# Designing a minibinder against peptidylprolyl isomerase

The target is peptidylprolyl isomerase, or possibly one domain of it: MVKVTENWASTLRGMKVGETVIFPISSISSVNTTISRLRLEMCVEGADWKRVGEIDRKHGEFKVKRVS

The starting binder is: SRKDRVAAQVQELKQIVGRTVQKIVRKYGVRIKSSFKSRVTEKARGRIVVRVRIRFEVLPSKASPADTAEAYRLLRRIKENVRDIVKAILEAN

Modelled complex:
């Protein structure tokens, strides 16, 4: 069974620096948790992600950018 | 149980920290003494409390001052990330 957290890790790992990906607002907590874990796992590589822009409540979406 | 799920996730976190410290040792040639101590306690009404104490000591080595400084920076970043992950574990469970 694939859960939101497992799917997010693969997506986030695959992002190139500078790339932005859109996620559903319903997953914001899971995505944030996944980013925190990945920052730790990949901290020697310098990997980081940040939420960018305002939350798009009309479409129920938020954006994450791979910043390093 | 909820306590058991939280405890398992904290143990996984400990393993991740250990692997990350080893990456720092290998890349920068530093020597690091580390400890990760945790306690997961169930309180009244099922509230879970997690205590984590991480200590890092960078020991004398032949690593350059620049590599040593970078190791210190990364160790501080590990501690910050651990705090965030513990909070997330509690919120998710």
């Amino acid at each position: 069974m694939v859960k939101v957290t497992e799917n997010w890790a693969s997506t986030l790992r695959g992002m190139k620096v500078g790339e932005t990906v859109i996620f559903p607002i319903s997953s914001i907590s899971s995505v944030n948790t996944t980013i925190s874990r990945l920052r730790l796992e990949m901290c020697v590589e310098g990997a980081d992600w940040k939420r960018v822009g305002e939350i798009d409540r009309k479409h129920g979406e938020f954006k994450v950018k791979r910043v390093s | 149980s909820r306590k058991d799920r939280v405890a398992a996730q904290v143990q996984e976190l400990k393993q991740i920290v250990g692997r990350t410290v080893q990456k720092i040792v290998r890349k920068y040639g530093v020597r690091i003494k580390s400890s990760f101590k945790s306690r997961v306690t169930e309180k009244a009404r099922g509230r879970i409390v997690v205590r984590v104490r991480i200590r890092f000591e960078v020991l004398p080595s032949k690593a350059s001052p620049a590599d040593t400084a970078e190791a210190y920076r990364l160790l501080r970043r590990i501690k910050e990330n651990v705090r965030d992950i513990v909070k997330a574990i509690l919120e998710a469970n």

All structures and binding effects described here are predicted by computation rather than measured in a laboratory.

Round 1. What does T20W, in the binder's first helix, do to the starting design? Prediction: The variant scores far below this parent. Binder Thr20 makes a hydrogen bond to the backbone of target Leu40, whereas with Trp20 the binder cannot be placed reliably. The large indole ring may not fit so close to the target's main chain.

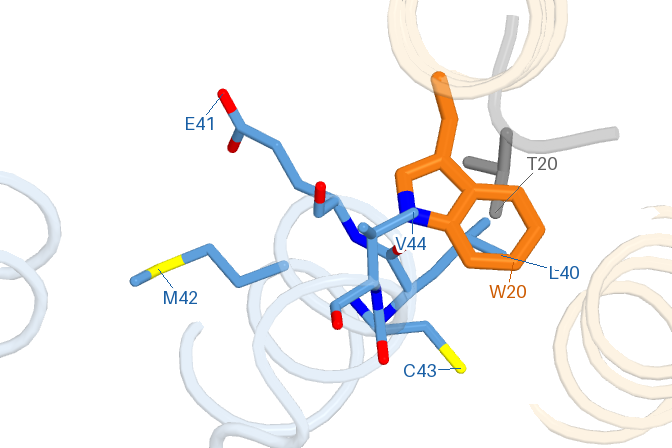
T20W beside target Leu40 through Val44, with the old side chain in gray, the new one in orange and target residues in blue. Each close-up shows one of several predicted models, with close polar atoms joined by dashes; the discussion ignores those that don't recur across predictions.

Round 2. How does K27Y fare, farther along the same helix? Prediction: The mutation is neutral, and the parent stays. Binder Lys27 rests against target Val44, and Tyr27 does likewise, while binder Thr20 gains contact with target Leu40. The lysine's hydrocarbon stem apparently serves as well as a ring here.

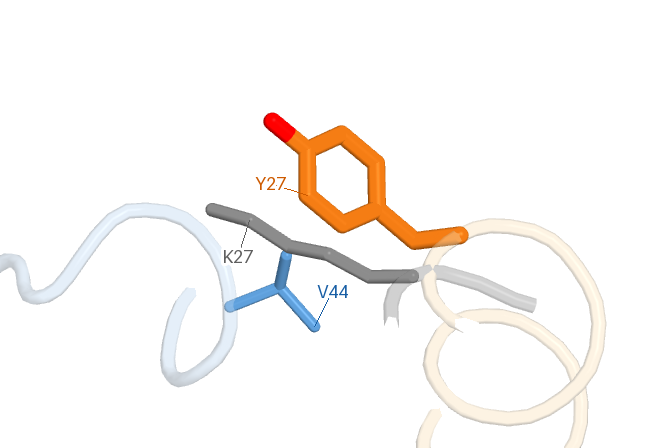
K27Y beside target Val44.

Round 3. What happens when T20K puts a positive charge in the first helix? Prediction: The design is expected to bind far worse. The parent's Thr20 bonds to the backbone of target Leu40, but the Lys20 variant has no dependable bound structure to compare. A long, charged side chain probably suits this spot poorly.

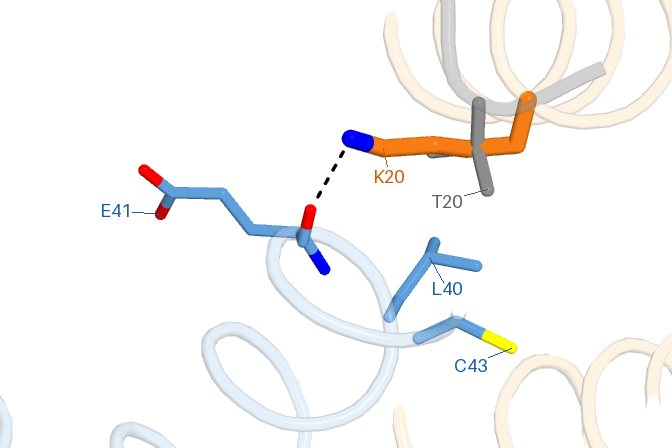
T20K with target Leu40, Glu41 and Cys43.

Round 4. What about L13T, which makes a first-helix side chain smaller and more polar? Prediction: It is beneficial, and this variant becomes the parent. Binder Leu13 only grazes target Leu40, as does Thr13, but binder Val17 now packs against that leucine. A small adjustment of the helix may be responsible, since the contacts at position 13 do not explain the gain.

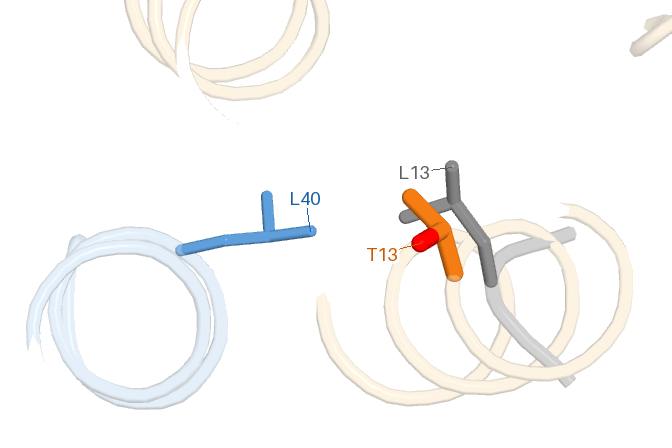
L13T near target Leu40.

Round 5. How does the first helix respond to an aromatic ring from I24F? Prediction: The mutation is strongly deleterious. Binder Ile24 just brushes target Val44, while Phe24 presses against Cys43 and Val44. Binder Glu12 gains a salt bridge to target Arg37 and binder Lys27 meets target Val44, but binder Lys23 loses its salt bridge to target Glu45. The ring may shift the helix into a less favorable position despite the added contacts.

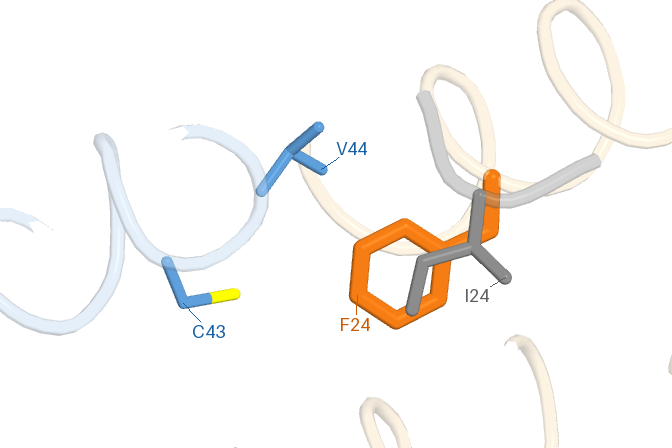
I24F with target Cys43 and Val44.

Round 6. What follows from E91F, near the end of the binder's second helix? Prediction: The variant scores level with the parent and is set aside. Binder Glu91 hardly reaches target Ser29 and Asn32, and Phe91 settles against Ser29. A small polar serine probably offers the ring little hydrophobic surface to cover.

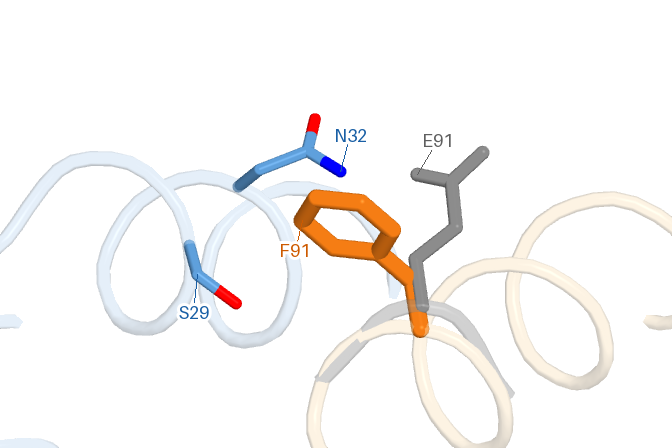
E91F near target Ser29 and Asn32.

Round 7. What is the effect of T20S, which removes a methyl group and keeps the hydroxyl? Prediction: The design is modelled to bind worse. Binder Ser20 retains the threonine's hydrogen bond to the backbone of target Leu40, and binder Leu74 gains contact with target Cys43. That bond is evidently not enough, which suggests that threonine's branched shape matters.

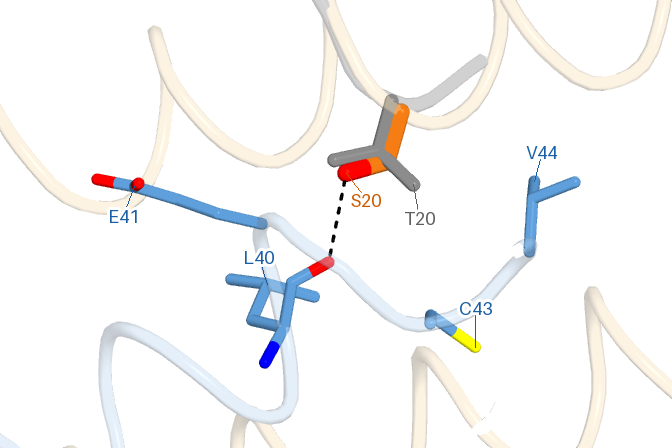
T20S with target Leu40, Glu41, Cys43 and Val44.

Round 8. How does A92E, at the tip of the second helix, compare? Prediction: It scores above the parent and is carried forward with L13T. Binder Ala92 scarcely meets target Ser29 and Thr33, whereas Glu92 lies against Ser29, Ser30 and Thr33 and forms a hydrogen bond with Thr33. New hydrogen bonds also join binder Gln9 to target Arg37 and the backbone of binder Ala88 to target Thr33. The longer side chain seems to cover a patch that alanine leaves open.

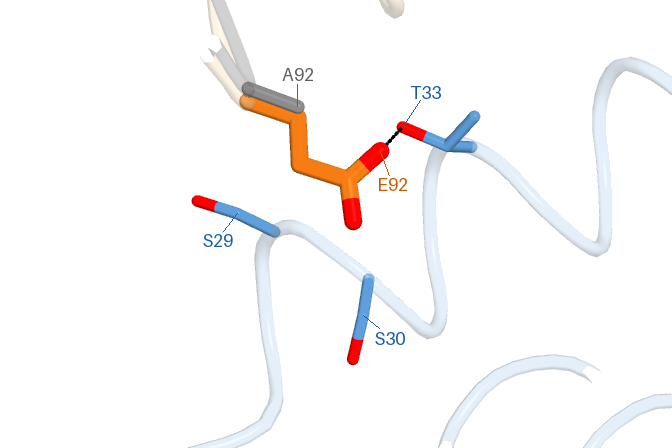
A92E with target Ser29, Ser30 and Thr33.

Round 9. What if T20N replaces the first-helix threonine with an amide side chain? Prediction: The result falls far below the parent. Binder Asn20 still bonds to the backbone of target Leu40 and joins binder Lys23 and Ile24 against target Val44. However, Lys23 loses its bond to the backbone of target Glu41, binder Ile16 leaves target Arg37, and binder Glu92 leaves target Ser29. Asparagine branches farther from the main chain than threonine, and this shape may unsettle the wider interface.

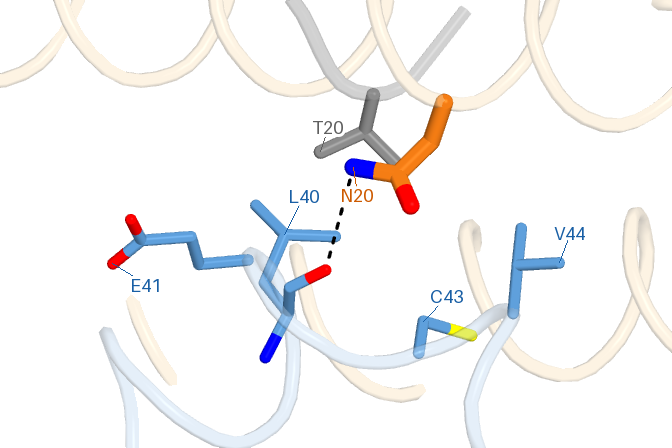
T20N with target Leu40, Glu41, Cys43 and Val44.

Round 10. What comes of I85H, which trades a hydrophobic second-helix residue for a polar ring? Prediction: This design is computed to bind better and becomes the parent. Binder Ile85 contacts target Ser36, Arg37 and Leu40, while His85 contacts Thr33, Ser36 and Arg37, with a hydrogen bond to Ser36. Binder Val82 now meets target Leu40, although binder Gln9 loses its bond to target Arg37. Histidine plausibly suits this polar stretch because it can both pack and form hydrogen bonds.

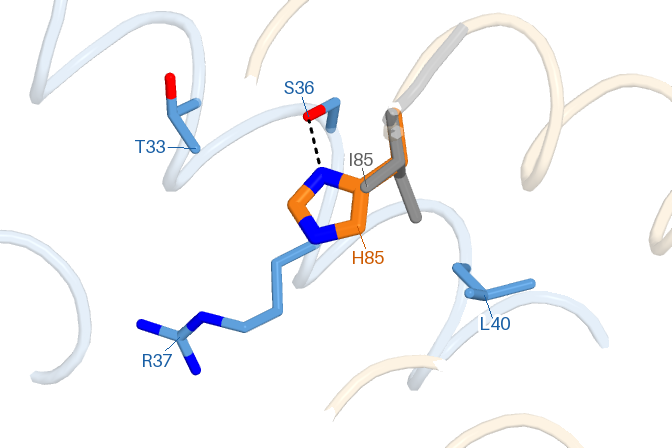
I85H with target Thr33, Ser36, Arg37 and Leu40.

Round 11. Does shortening a first-helix side chain through I16V matter? Prediction: The change is neutral, so the parent keeps Ile16. Either residue sits against target Arg37, Leu40 and Glu41, and in the variant binder Glu12 gains packing and a salt bridge with Arg37. Both branched hydrophobic side chains appear adequate for this surface.

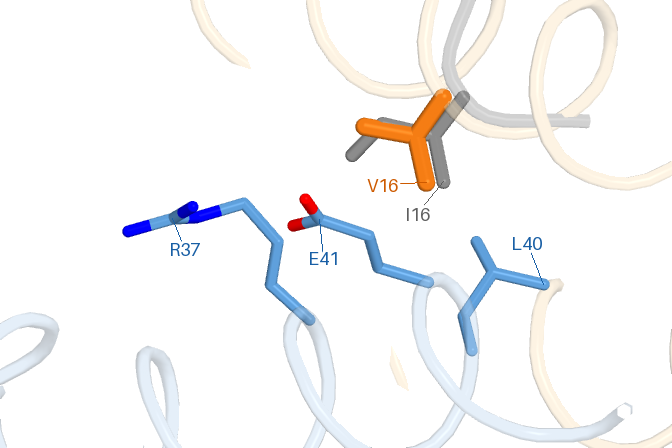
I16V with target Arg37, Leu40 and Glu41.

Round 12. What does a negative charge from N81D do in the second helix? Prediction: The variant scores about the same and is not kept. Like Asn81, binder Asp81 lies against target Arg39 and Leu40, with no salt bridge to the arginine. Binder Arg77 gains a bond to the backbone of target Arg39, but binder Val17 leaves target Leu40 and binder Lys23 loses its salt bridge to target Glu45. These and other shifts may cancel out.

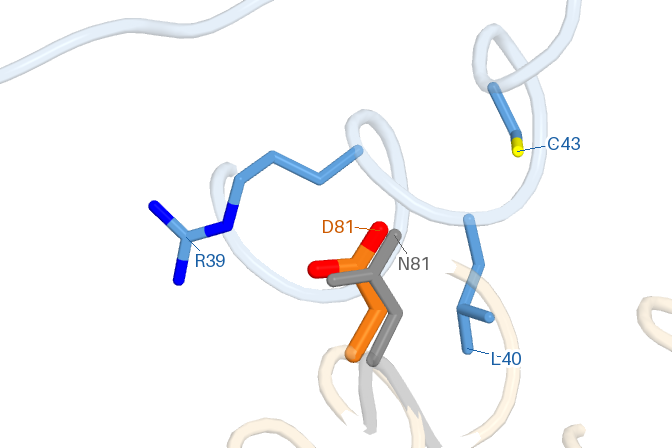
N81D with target Arg39, Leu40 and Cys43.

Round 13. How does L74Y, earlier in the second helix, turn out? Prediction: Expected binding is essentially unchanged, and the parent stands. Binder Leu74 and Tyr74 both cover target Cys43 and Val44, so the ring reaches no new partner. Binder Thr20 loses its hydrogen bond to the backbone of target Leu40, hinting that this bond is dispensable.

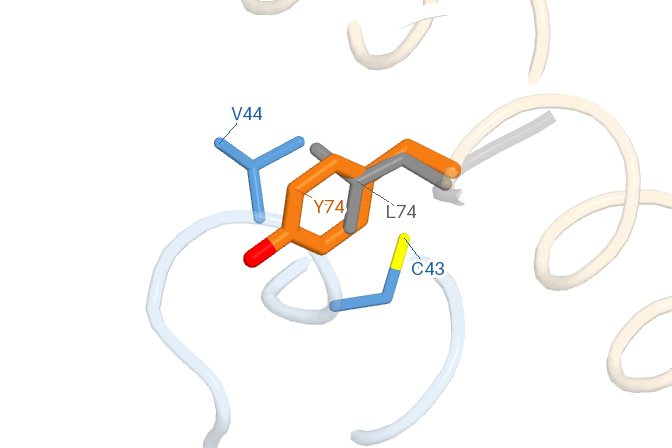
L74Y beside target Cys43 and Val44.

Round 14. What happens when E92L makes the tip of the second helix hydrophobic? Prediction: It scores on a par with the parent, which retains Glu92. Binder Leu92 gives up the hydrogen bond to target Thr33 but still lies against Ser29, Ser30 and Thr33. Taken with round 8, this suggests that reaching the patch matters more than charge or that hydrogen bond.

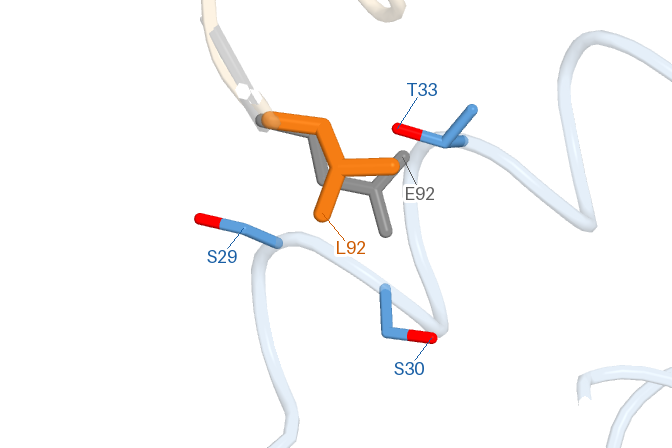
E92L with target Ser29, Ser30 and Thr33.

Round 15. And A88N, one turn back along that helix? Prediction: The mutation is neutral and is not adopted. Binder Ala88 touches target Thr33 and bonds to it through its own backbone. Asn88 preserves this, adds contact with target Asn32, and makes hydrogen bonds to the Asn32 backbone and to target Ser36. The cost of stripping water from the amide may offset the new bonds.

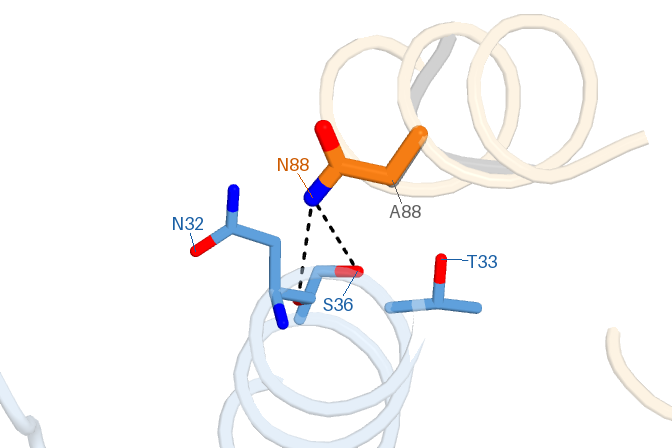
A88N with target Asn32, Thr33 and Ser36.

Round 16. What does Q9E do, early in the first helix? Prediction: The design is expected to bind about as well as the parent, which remains in place. Binder Gln9 only skims target Thr33, and Glu9 has no consistent partner on the target. The position seems too peripheral for this charge to count.

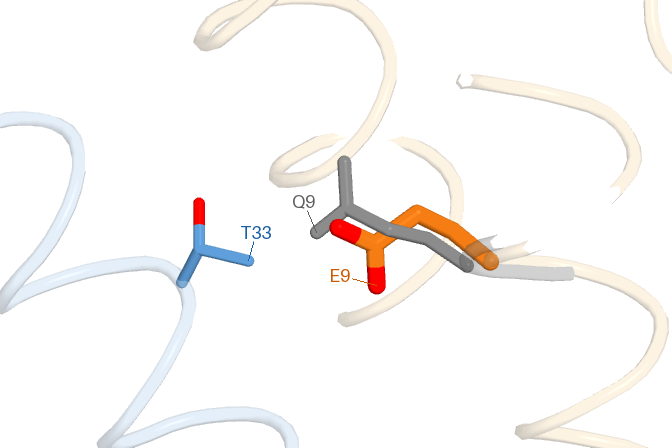
Q9E shown with target Thr33.

Round 17. How does I89P, late in the second helix, affect the design? Prediction: It is deleterious. Binder Ile89 has marginal contact with target Thr33, and Pro89 makes no lasting contact. Binder Asn81 gains a bond to the backbone of target Arg39, but binder Leu74 leaves target Val44, and target Thr33 loses both its packing with binder His85 and its bond to the backbone of binder Ala88. Proline lacks a backbone amide hydrogen and probably distorts the helix that positions these residues.

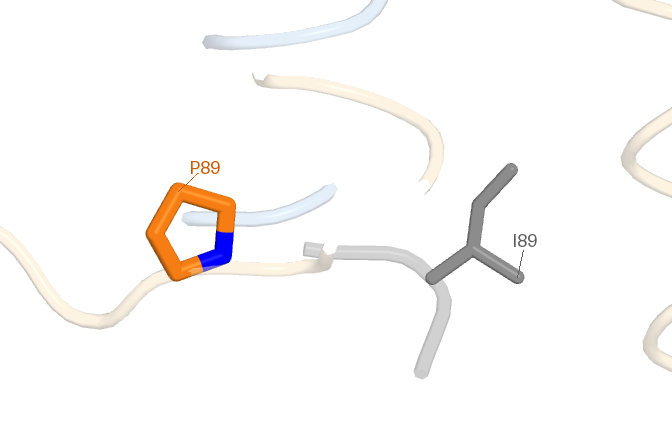
I89P, with the old binder laid onto the new pose and no target residue near enough to draw.

Round 18. What results from T20I, which keeps threonine's branching but removes its hydroxyl? Prediction: The variant scores alongside the parent, and Thr20 stays. Binder Ile20 exchanges the hydrogen bond to target Leu40 for packing against Leu40 and Cys43. Binder Val17 leaves target Leu40, and binder Lys23 loses its bond to the backbone of target Glu41. Of the residues tried here, only threonine and isoleucine branch at the beta carbon, so that shape is the likeliest requirement.

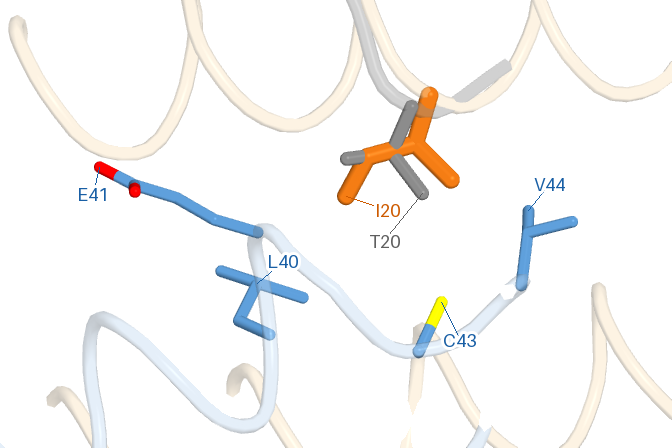
T20I with target Leu40, Glu41, Cys43 and Val44.

The best design of the series carries L13T+I85H+A92E and is predicted to bind far better than the start, with a confidently modelled interface: SRKDRVAAQVQETKQIVGRTVQKIVRKYGVRIKSSFKSRVTEKARGRIVVRVRIRFEVLPSKASPADTAEAYRLLRRIKENVRDHVKAILEEN

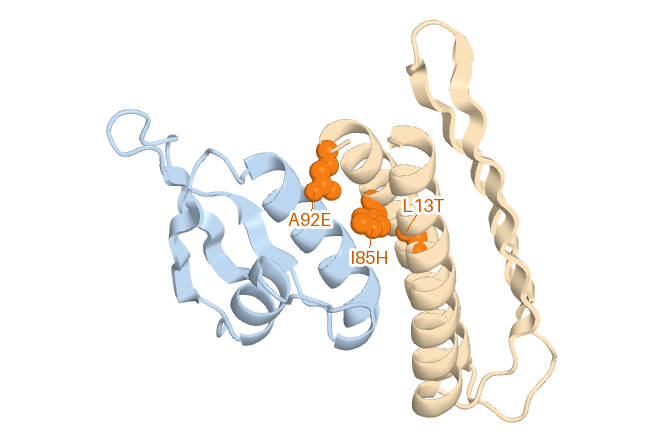
The final complex, with the target in pale blue, the binder in pale orange and the side chains that differ from the start as orange spheres.

The predictions favor a binder that surrounds target Leu40, using Ile16, Val17 and Thr20 from the first helix and Asn81 and Val82 from the second. Nearby, binder Ile24, Leu74 and Arg77 cover target Cys43 and Val44, while the positive charge of binder Lys23 pairs with target Glu45. Binder position 20 does best with a beta-branched residue, threonine or isoleucine. There is room for valine at 16, tyrosine at 74 and aspartate at 81, and threonine is preferred to leucine at 13 for reasons the contacts leave unclear.

Along the target's more polar stretch, from Ser29 to Arg37, the predictions favor histidine over isoleucine at binder position 85, where it can bond to target Ser36. At binder position 92 they favor a side chain long enough to reach target Ser29, Ser30 and Thr33, whether glutamate or leucine. They disfavor tryptophan, lysine, asparagine and, less severely, serine at binder position 20, along with phenylalanine at 24 and proline at 89. Extra contacts at binder positions 88 and 91 bring no predicted gain, so a side chain is best judged by how it fits the whole interface.